A nanobody against fern plastocyanin

The surface that this nanobody covered on plastocyanin, a copper-carrying electron-transfer protein from the fern Dryopteris crassirhizoma, consisted almost entirely of loops. Exposed nonpolar side chains lay among backbone carbonyls, amides and several acidic groups.

Target sequence: AKVEVGDEVGNFKFYPDSITVSAGEAVEFTLVGETGHNIVFDIPAGAPGTVASELKAASMDENDLLSEDEPSFKAKVSTPGTYTFYCTPHKSANMKGTLTVK

Starting nanobody: EVQLVESGGGLVQPGGSLRLSCTASGMDLTLHFTGWYRQAPGNQRELAATIDPDGDPYYADSVKGRFTISRDKNTVYLQMNSLKPEDTAVYYCHLAVAVGEGKYQQYWGQGTQVTVSS

Predicted starting complex, target first:
Amino acid sequence: AKVEVGDEVGNFKFYPDSITVSAGEAVEFTLVGETGHNIVFDIPAGAPGTVASELKAASMDENDLLSEDEPSFKAKVSTPGTYTFYCTPHKSANMKGTLTVK
Amino acid sequence: EVQLVESGGGLVQPGGSLRLSCTASGMDLTLHFTGWYRQAPGNQRELAATIDPDGDPYYADSVKGRFTISRDKNTVYLQMNSLKPEDTAVYYCHLAVAVGEGKYQQYWGQGTQVTVSS
Repeated sequence: AKVEVGDEVGNFKFYPDSITVSAGEAVEFTLVGETGHNIVFDIPAGAPGTVASELKAASMDENDLLSEDEPSFKAKVSTPGTYTFYCTPHKSANMKGTLTVK
Repeated sequence: EVQLVESGGGLVQPGGSLRLSCTASGMDLTLHFTGWYRQAPGNQRELAATIDPDGDPYYADSVKGRFTISRDKNTVYLQMNSLKPEDTAVYYCHLAVAVGEGKYQQYWGQGTQVTVSS
């Protein structure tokens, strides 16, 4: 599955912002435009440690951004469920999405 | 029509400091995303720092701990400390004004040159 992160005009959005994949299927996030973005998964309260570790591994460091030199990031989540992700600098602009793993 | 005017660039030795300013008349900057991008020769512009409407700053890893973004109603600032040759770039003031959910109107200044050289 592929997700564009931002757009050429600078909107703070994921395209698409709702994705469904099979367990362990990669989601490739690719930067569009010059506005810096990243991808970080929320860790649900009470999530099992294995799920929390999986979501952390599927996330960029909150201090990192996609760039021209590193324009793509692949995330994989194997545990079935519905997870949310966001862009750290633009979280208050509601720049977020949903990943459903069957 | 929004106009963004940068100032404060210049030539400085490694380890030095500069303070950039960007003024936007007729607009309350505290209501929008404002920030600084930079473009080194041969590269595309990259985000250095941004501050959201809630006043929460964000820094790219390459500048975190050395640069500080701040703002008031008319001006966004970038205090740049411990400057390195790698910080040499044209620095652009950036403003993003919400025009819908997730949709923003972008504004850019003309840029101010920062050169860090011994």

Residues are numbered sequentially along each chain, without an antibody numbering scheme. Every structure, and every gain, loss or tie described here, was computed rather than measured.

In the starting model, the binder's CDR1 faced target Phe12, His90 and Ala93, and CDR3 ran beside target Gly10 to Phe12. CDR2 reached target Leu65, Thr88, Pro89 and Ser92, while the framework met the loops around target Glu34 and Asn63. Each trial mutated the best design so far, the current lead, and was compared with it. All mutated residues belong to the binder.

With Phe33→Tyr + Lys103→Ser introduced, predicted affinity fell. Phe33 in CDR1 had rested against target Phe12, His90 and Ala93, and Lys103 in CDR3 against target Asn11. The variant could not be placed reliably on the target, so neither mutation could be singled out.

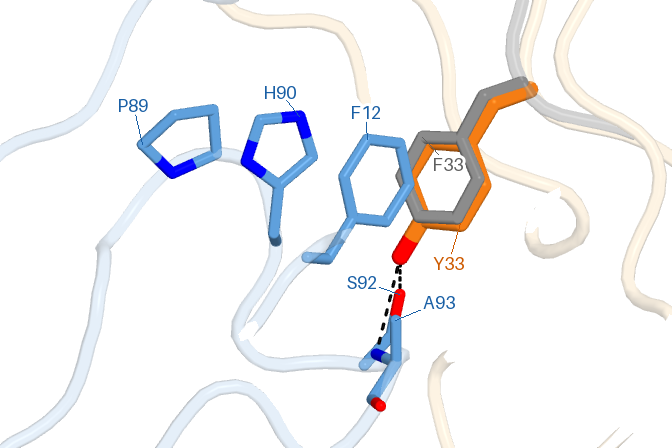
Phe33→Tyr near target Phe12, His90 and Ala93, with the old side chain gray, the new one orange and target residues blue. In every panel, a dashed line is a polar contact in that particular model; only those that persist from model to model count as bonds in the text.

Under Asp52→Ile + Tyr58→His, both in CDR2, the modelled interaction was strongly disfavoured. Asp52 had hydrogen-bonded to target Ser92, which an isoleucine side chain cannot do. Tyr58 had lain over target Leu65, Thr88 and Pro89 and bonded to the backbone of Glu62 and Asp64. No dependable arrangement emerged to show which change mattered.

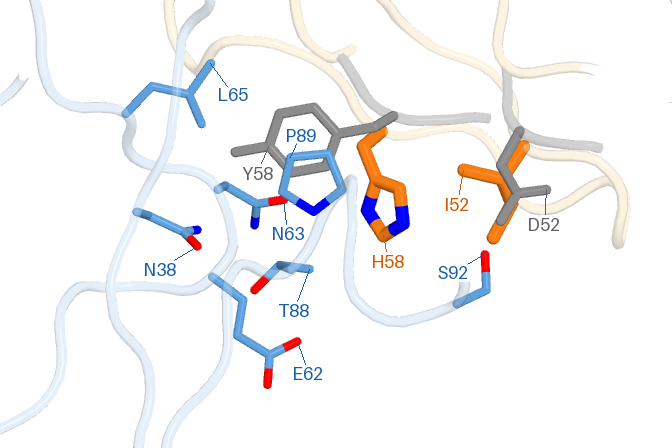
Asp52→Ile and Tyr58→His beside target Leu65, Thr88, Pro89 and Ser92.

Tyr58→Phe + Tyr104→Met made the nanobody a tighter binder in the prediction. Phe58 gave up the hydroxyl's hydrogen bonds but kept the ring against target Leu65, Thr88 and Pro89, and added Asn63. In CDR3, Met104 retained the backbone bond to target Asn11 and the contact with Phe12, trading Ala93 for closer contact with Asn11. Nonpolar fit may have outweighed the lost bonds, which included one from binder Asp61 to target Asn63. The pair entered the current lead.

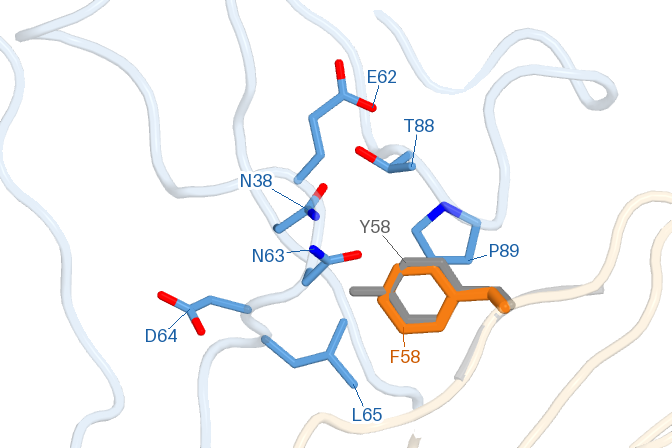
Tyr58→Phe among target Asn63, Leu65, Thr88 and Pro89.

Lys103→Asp was also computed to bind more tightly. The lysine had merely leaned on target Asn11, whereas the aspartate formed a salt bridge with target Lys13. Putting a complementary charge near that lysine probably explained the gain, despite binder Leu47 losing touch with target Gly36. Asp103 was carried forward.

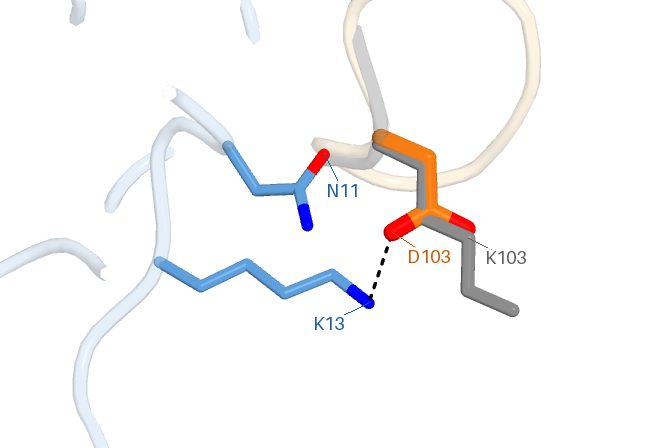
Lys103→Asp beside target Asn11 and Lys13.

Predicted binding under Phe33→Met was severely impaired. Methionine still reached target Phe12 but lost His90 and Ala93, suggesting that a slender, flexible chain could not span this patch as a flat ring did.

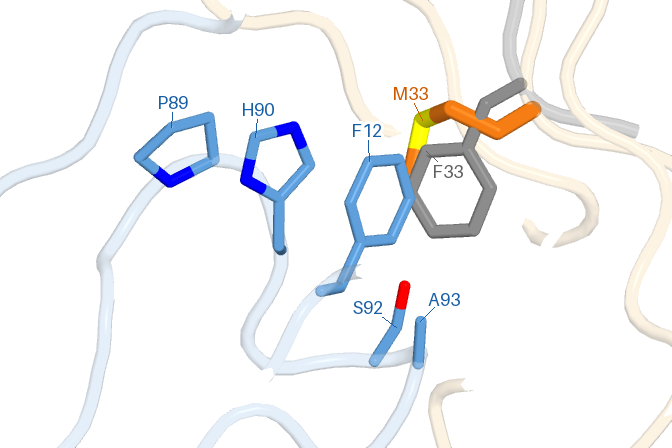
Phe33→Met near target Phe12, His90 and Ala93.

The verdict on Phe33→Trp was a binder predicted to be about equivalent. The indole kept target Phe12 and Ala93, lost His90, and both touched and hydrogen-bonded to Ser92. Those changes apparently balanced out, and the current lead kept Phe33.

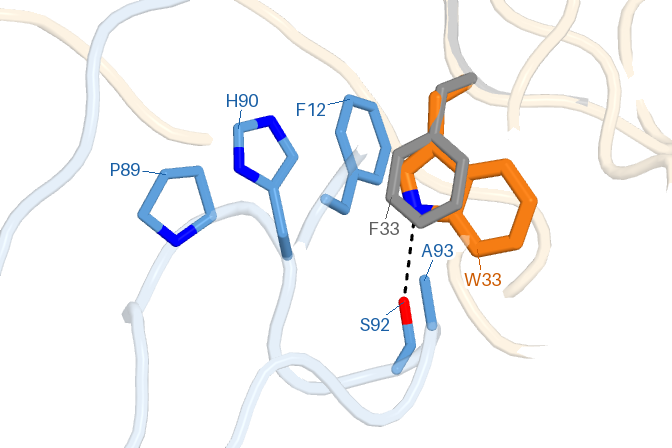
Phe33→Trp near target Phe12, His90, Ser92 and Ala93.

With Phe33→Tyr introduced alone, computed affinity dropped. Tyrosine also kept target Phe12 and Ala93 and lost His90, while hydrogen-bonding to Ser92 and the Ala93 backbone. A hydroxyl must shed water to enter an interface, and its new bonds may not have repaid that cost, although the contacts did not clearly explain why tryptophan fared better.

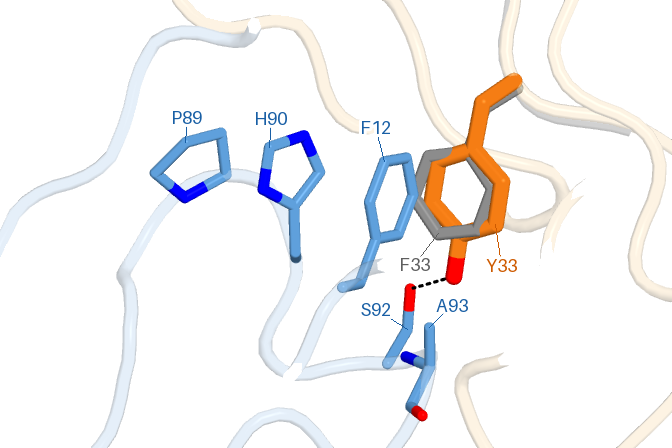
Phe33→Tyr near target Phe12, His90, Ser92 and Ala93.

Under Phe58→Ile + Asp103→Arg, the predicted interaction was heavily disfavoured. The pair removed the ring over target Leu65 and Pro89 and put a positive charge where aspartate had paired with target Lys13. Either could have been costly, but the model settled on no convincing complex.

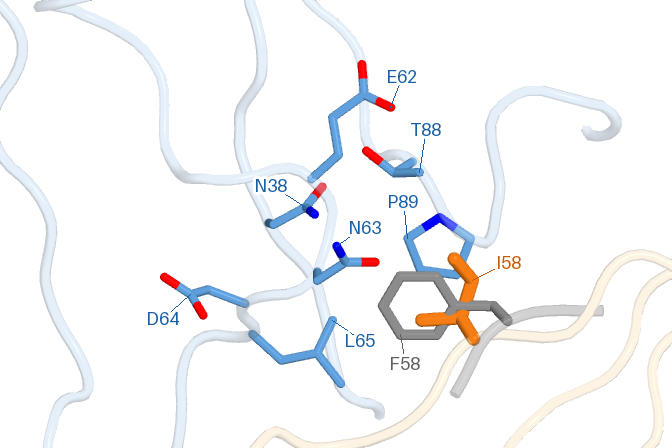
Phe58→Ile among target Asn63, Leu65, Thr88 and Pro89.

Phe58→Met gave a much looser binder in the model. Methionine touched the same target residues, Asn63, Leu65, Thr88 and Pro89, so its own contacts did not explain the loss. Elsewhere, binder Leu47 left target Leu65 and binder Asp52 lost its bond to target Ser92, although binder Lys64 gained a salt bridge with target Asp64. The rigid ring may have helped seat its neighbours.

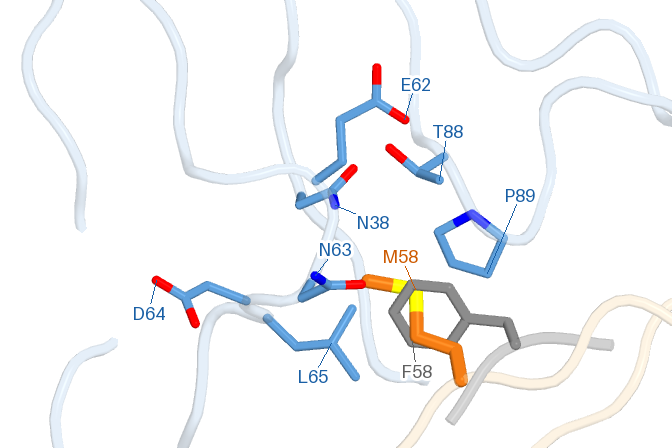
Phe58→Met among target Asn63, Leu65, Thr88 and Pro89.

Phe33→Tyr + Gly102→Asp was predicted to bind far more loosely. In the current lead, Gly102 of CDR3 made a backbone-to-backbone hydrogen bond with target Phe12. The variant's position on the target was uncertain, and since Tyr33 was unfavourable by itself, the aspartate's share remained unclear.

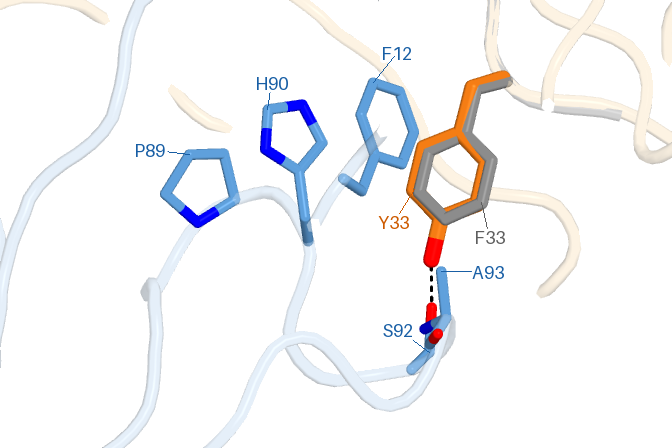
Phe33→Tyr beside target Phe12, Pro89, His90 and Ala93.

Modelled binding under the reversion Met104→Tyr was impaired. Tyrosine kept the backbone bond to target Asn11 and the contact with Phe12, and regained Ala93, but no longer nestled against Asn11. Recovered framework contacts with target Gly36 and Asn63 did not compensate. This supported a contribution from Met104 itself, perhaps because its flexible chain followed the loop more closely.

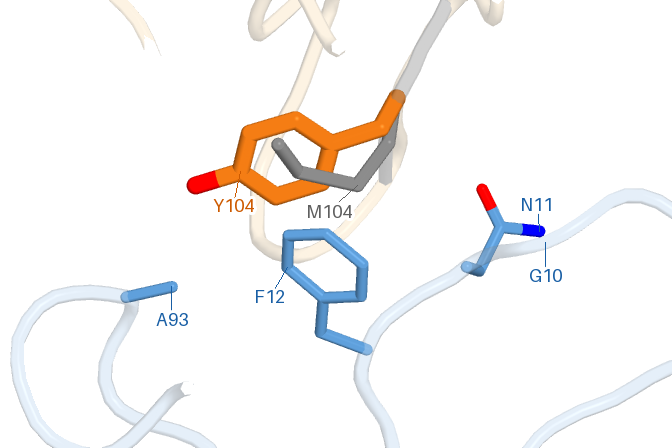
Met104→Tyr beside target Asn11, Phe12 and Ala93.

For Ala96→Trp + Met104→Val, the computed verdict was a greatly impaired binder. Both CDR3 residues had touched target Phe12. Tryptophan might have crowded it and the short, branched valine might have fallen short, but without a trustworthy complex these remained guesses.

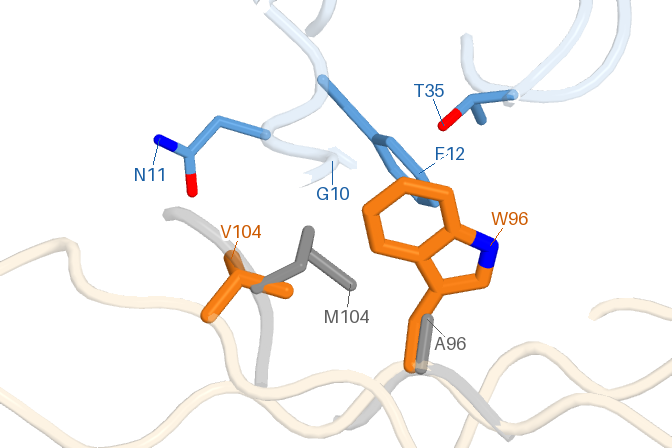
Ala96→Trp and Met104→Val, overlaid on the earlier design's pose, near target Asn11, Phe12 and Thr35.

With Gly102→Thr introduced, predicted affinity declined. The backbone bond to target Phe12 survived and the new side chain reached target Lys13 and Asn94, so lost contacts were not the explanation. The loop may have needed the conformational freedom of glycine.

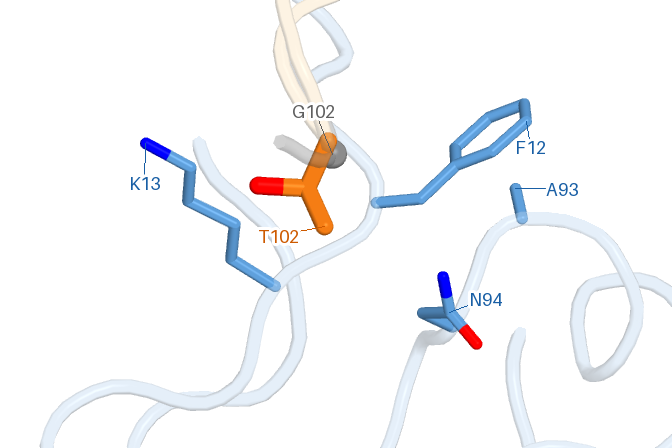
Gly102→Thr beside target Phe12, Lys13 and Asn94.

Under Phe33→Thr + Asp103→Ser, the computed interaction was sharply disfavoured. Small polar residues replaced both the ring against target Phe12, His90 and Ala93 and the charge paired with target Lys13. No binding mode was well supported, and the two effects could not be separated.

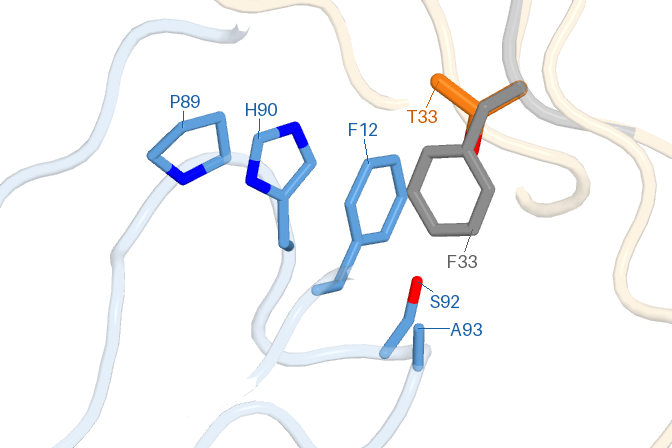
Phe33→Thr, overlaid on the earlier design's pose, near target Phe12, His90 and Ala93.

Asp54→Glu + Gln106→Asn yielded a binder expected to be tighter. Position 54 in CDR2 only grazed target Ser92, before and after. In CDR3, Gln106 had touched target Gly10 and bonded to its backbone; the shorter Asn106 did the same and also bonded to the Val9 backbone. Binder Tyr37 gained a bond to the backbone of target Gly36, and binder Leu47 touched Gly36 again. The contacts pointed toward Asn106, but neither mutation was tested alone. Both joined the current lead.

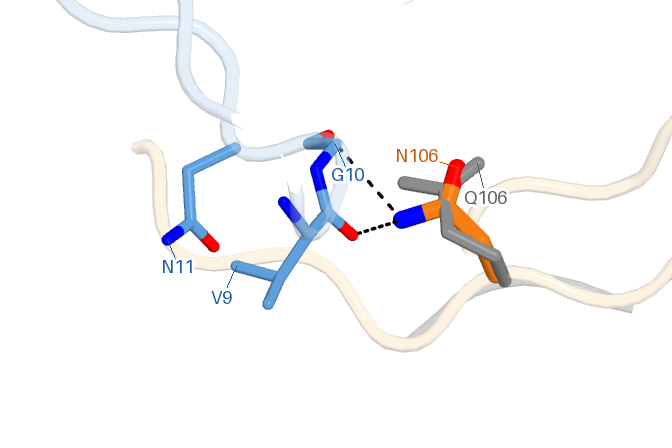
Gln106→Asn beside target Val9, Gly10 and Asn11.

Thr50→Tyr bound more loosely in the prediction. This CDR2 threonine had just brushed target Pro89, whereas tyrosine reached His90. The binder's framework lost its contacts with target Gly36, Tyr37 bonding to the backbone of target Thr35 instead, and binder Gln44 lost its backbone bond to target Glu68. The added bulk may have nudged the nanobody out of register.

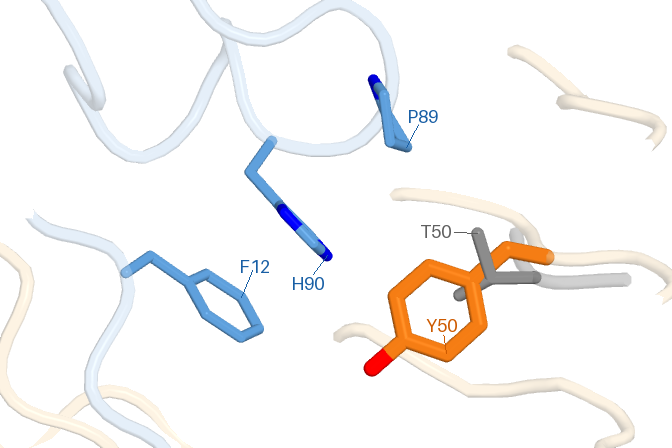
Thr50→Tyr near target Phe12, Pro89 and His90.

Predicted binding under Phe33→Leu + Asn106→His was greatly impaired. Leucine, like methionine, kept only target Phe12. Histidine retained target Gly10 and reached Phe12 but lost the Val9 bond. Binder Tyr37 also came away from target Thr35 and Gly36, and new contacts elsewhere did not compensate. Losing the ring was a plausible cause, though not an isolated one.

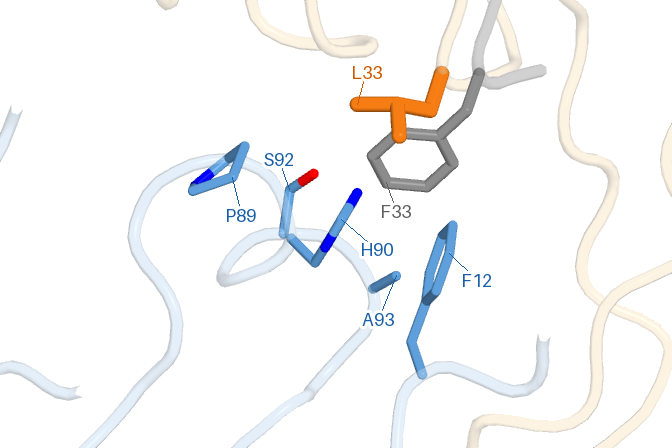
Phe33→Leu near target Phe12, His90 and Ala93.

The modelled verdict on Tyr59→Thr + Gly102→Leu was an impaired binder. Position 59 in CDR2 stayed at the fringe of target Asn63. Leu102 touched target Lys13 and Asn94 but lost the backbone bond to Phe12, and the framework again slipped from target Gly36. This fitted a preference for glycine at 102, although Thr59 may have contributed.

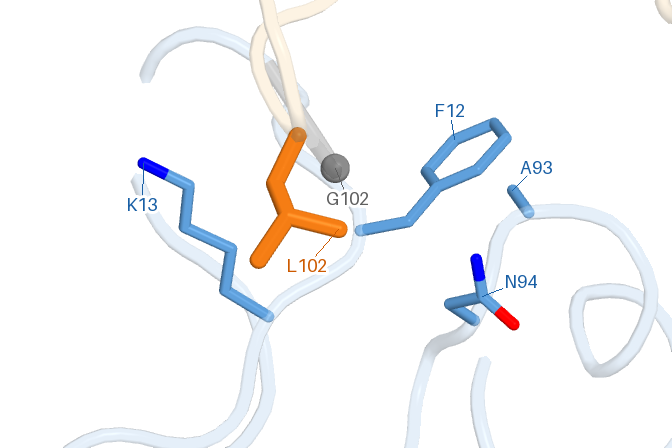
Gly102→Leu beside target Phe12, Lys13 and Asn94.

The best design overall carried Asp54→Glu + Tyr58→Phe + Lys103→Asp + Tyr104→Met + Gln106→Asn. It was predicted to bind far better than the starting nanobody, with a confidently modelled interface.

Final nanobody: EVQLVESGGGLVQPGGSLRLSCTASGMDLTLHFTGWYRQAPGNQRELAATIDPEGDPFYADSVKGRFTISRDKNTVYLQMNSLKPEDTAVYYCHLAVAVGEGDMQNYWGQGTQVTVSS

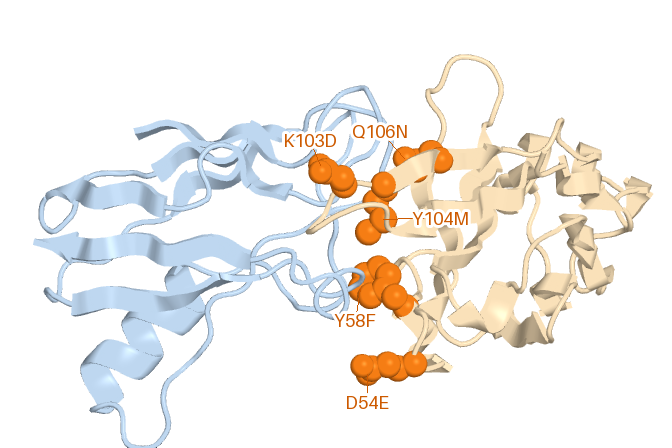
The whole final complex, with the target pale blue, the binder pale orange and side chains that differ from the start as orange spheres.

For this target, the predictions favoured aromatic rings at binder positions 33 and 58. At 33, phenylalanine covered target Phe12, His90 and Ala93, and only tryptophan matched it. At 58, phenylalanine over target Leu65, Thr88 and Pro89 was far preferable to methionine. Along the target loop from Val9 to Lys13, they favoured glycine at 102 for backbone pairing, an acid at 103 facing Lys13, methionine at 104 against Asn11 and Phe12 and, less certainly, asparagine at 106 for backbone hydrogen bonds. Binder Asp52, Ala96 and the framework residues Tyr37, Gln44, Arg45, Leu47 and Lys64 completed the interface, though none was varied alone.

The predictions argued against tyrosine or non-aromatic residues at 33, a positive charge at 103, a side chain at 102 and a bulky ring at 50. Added contacts alone were a poor guide, since several variants gained them and were still predicted to bind less well.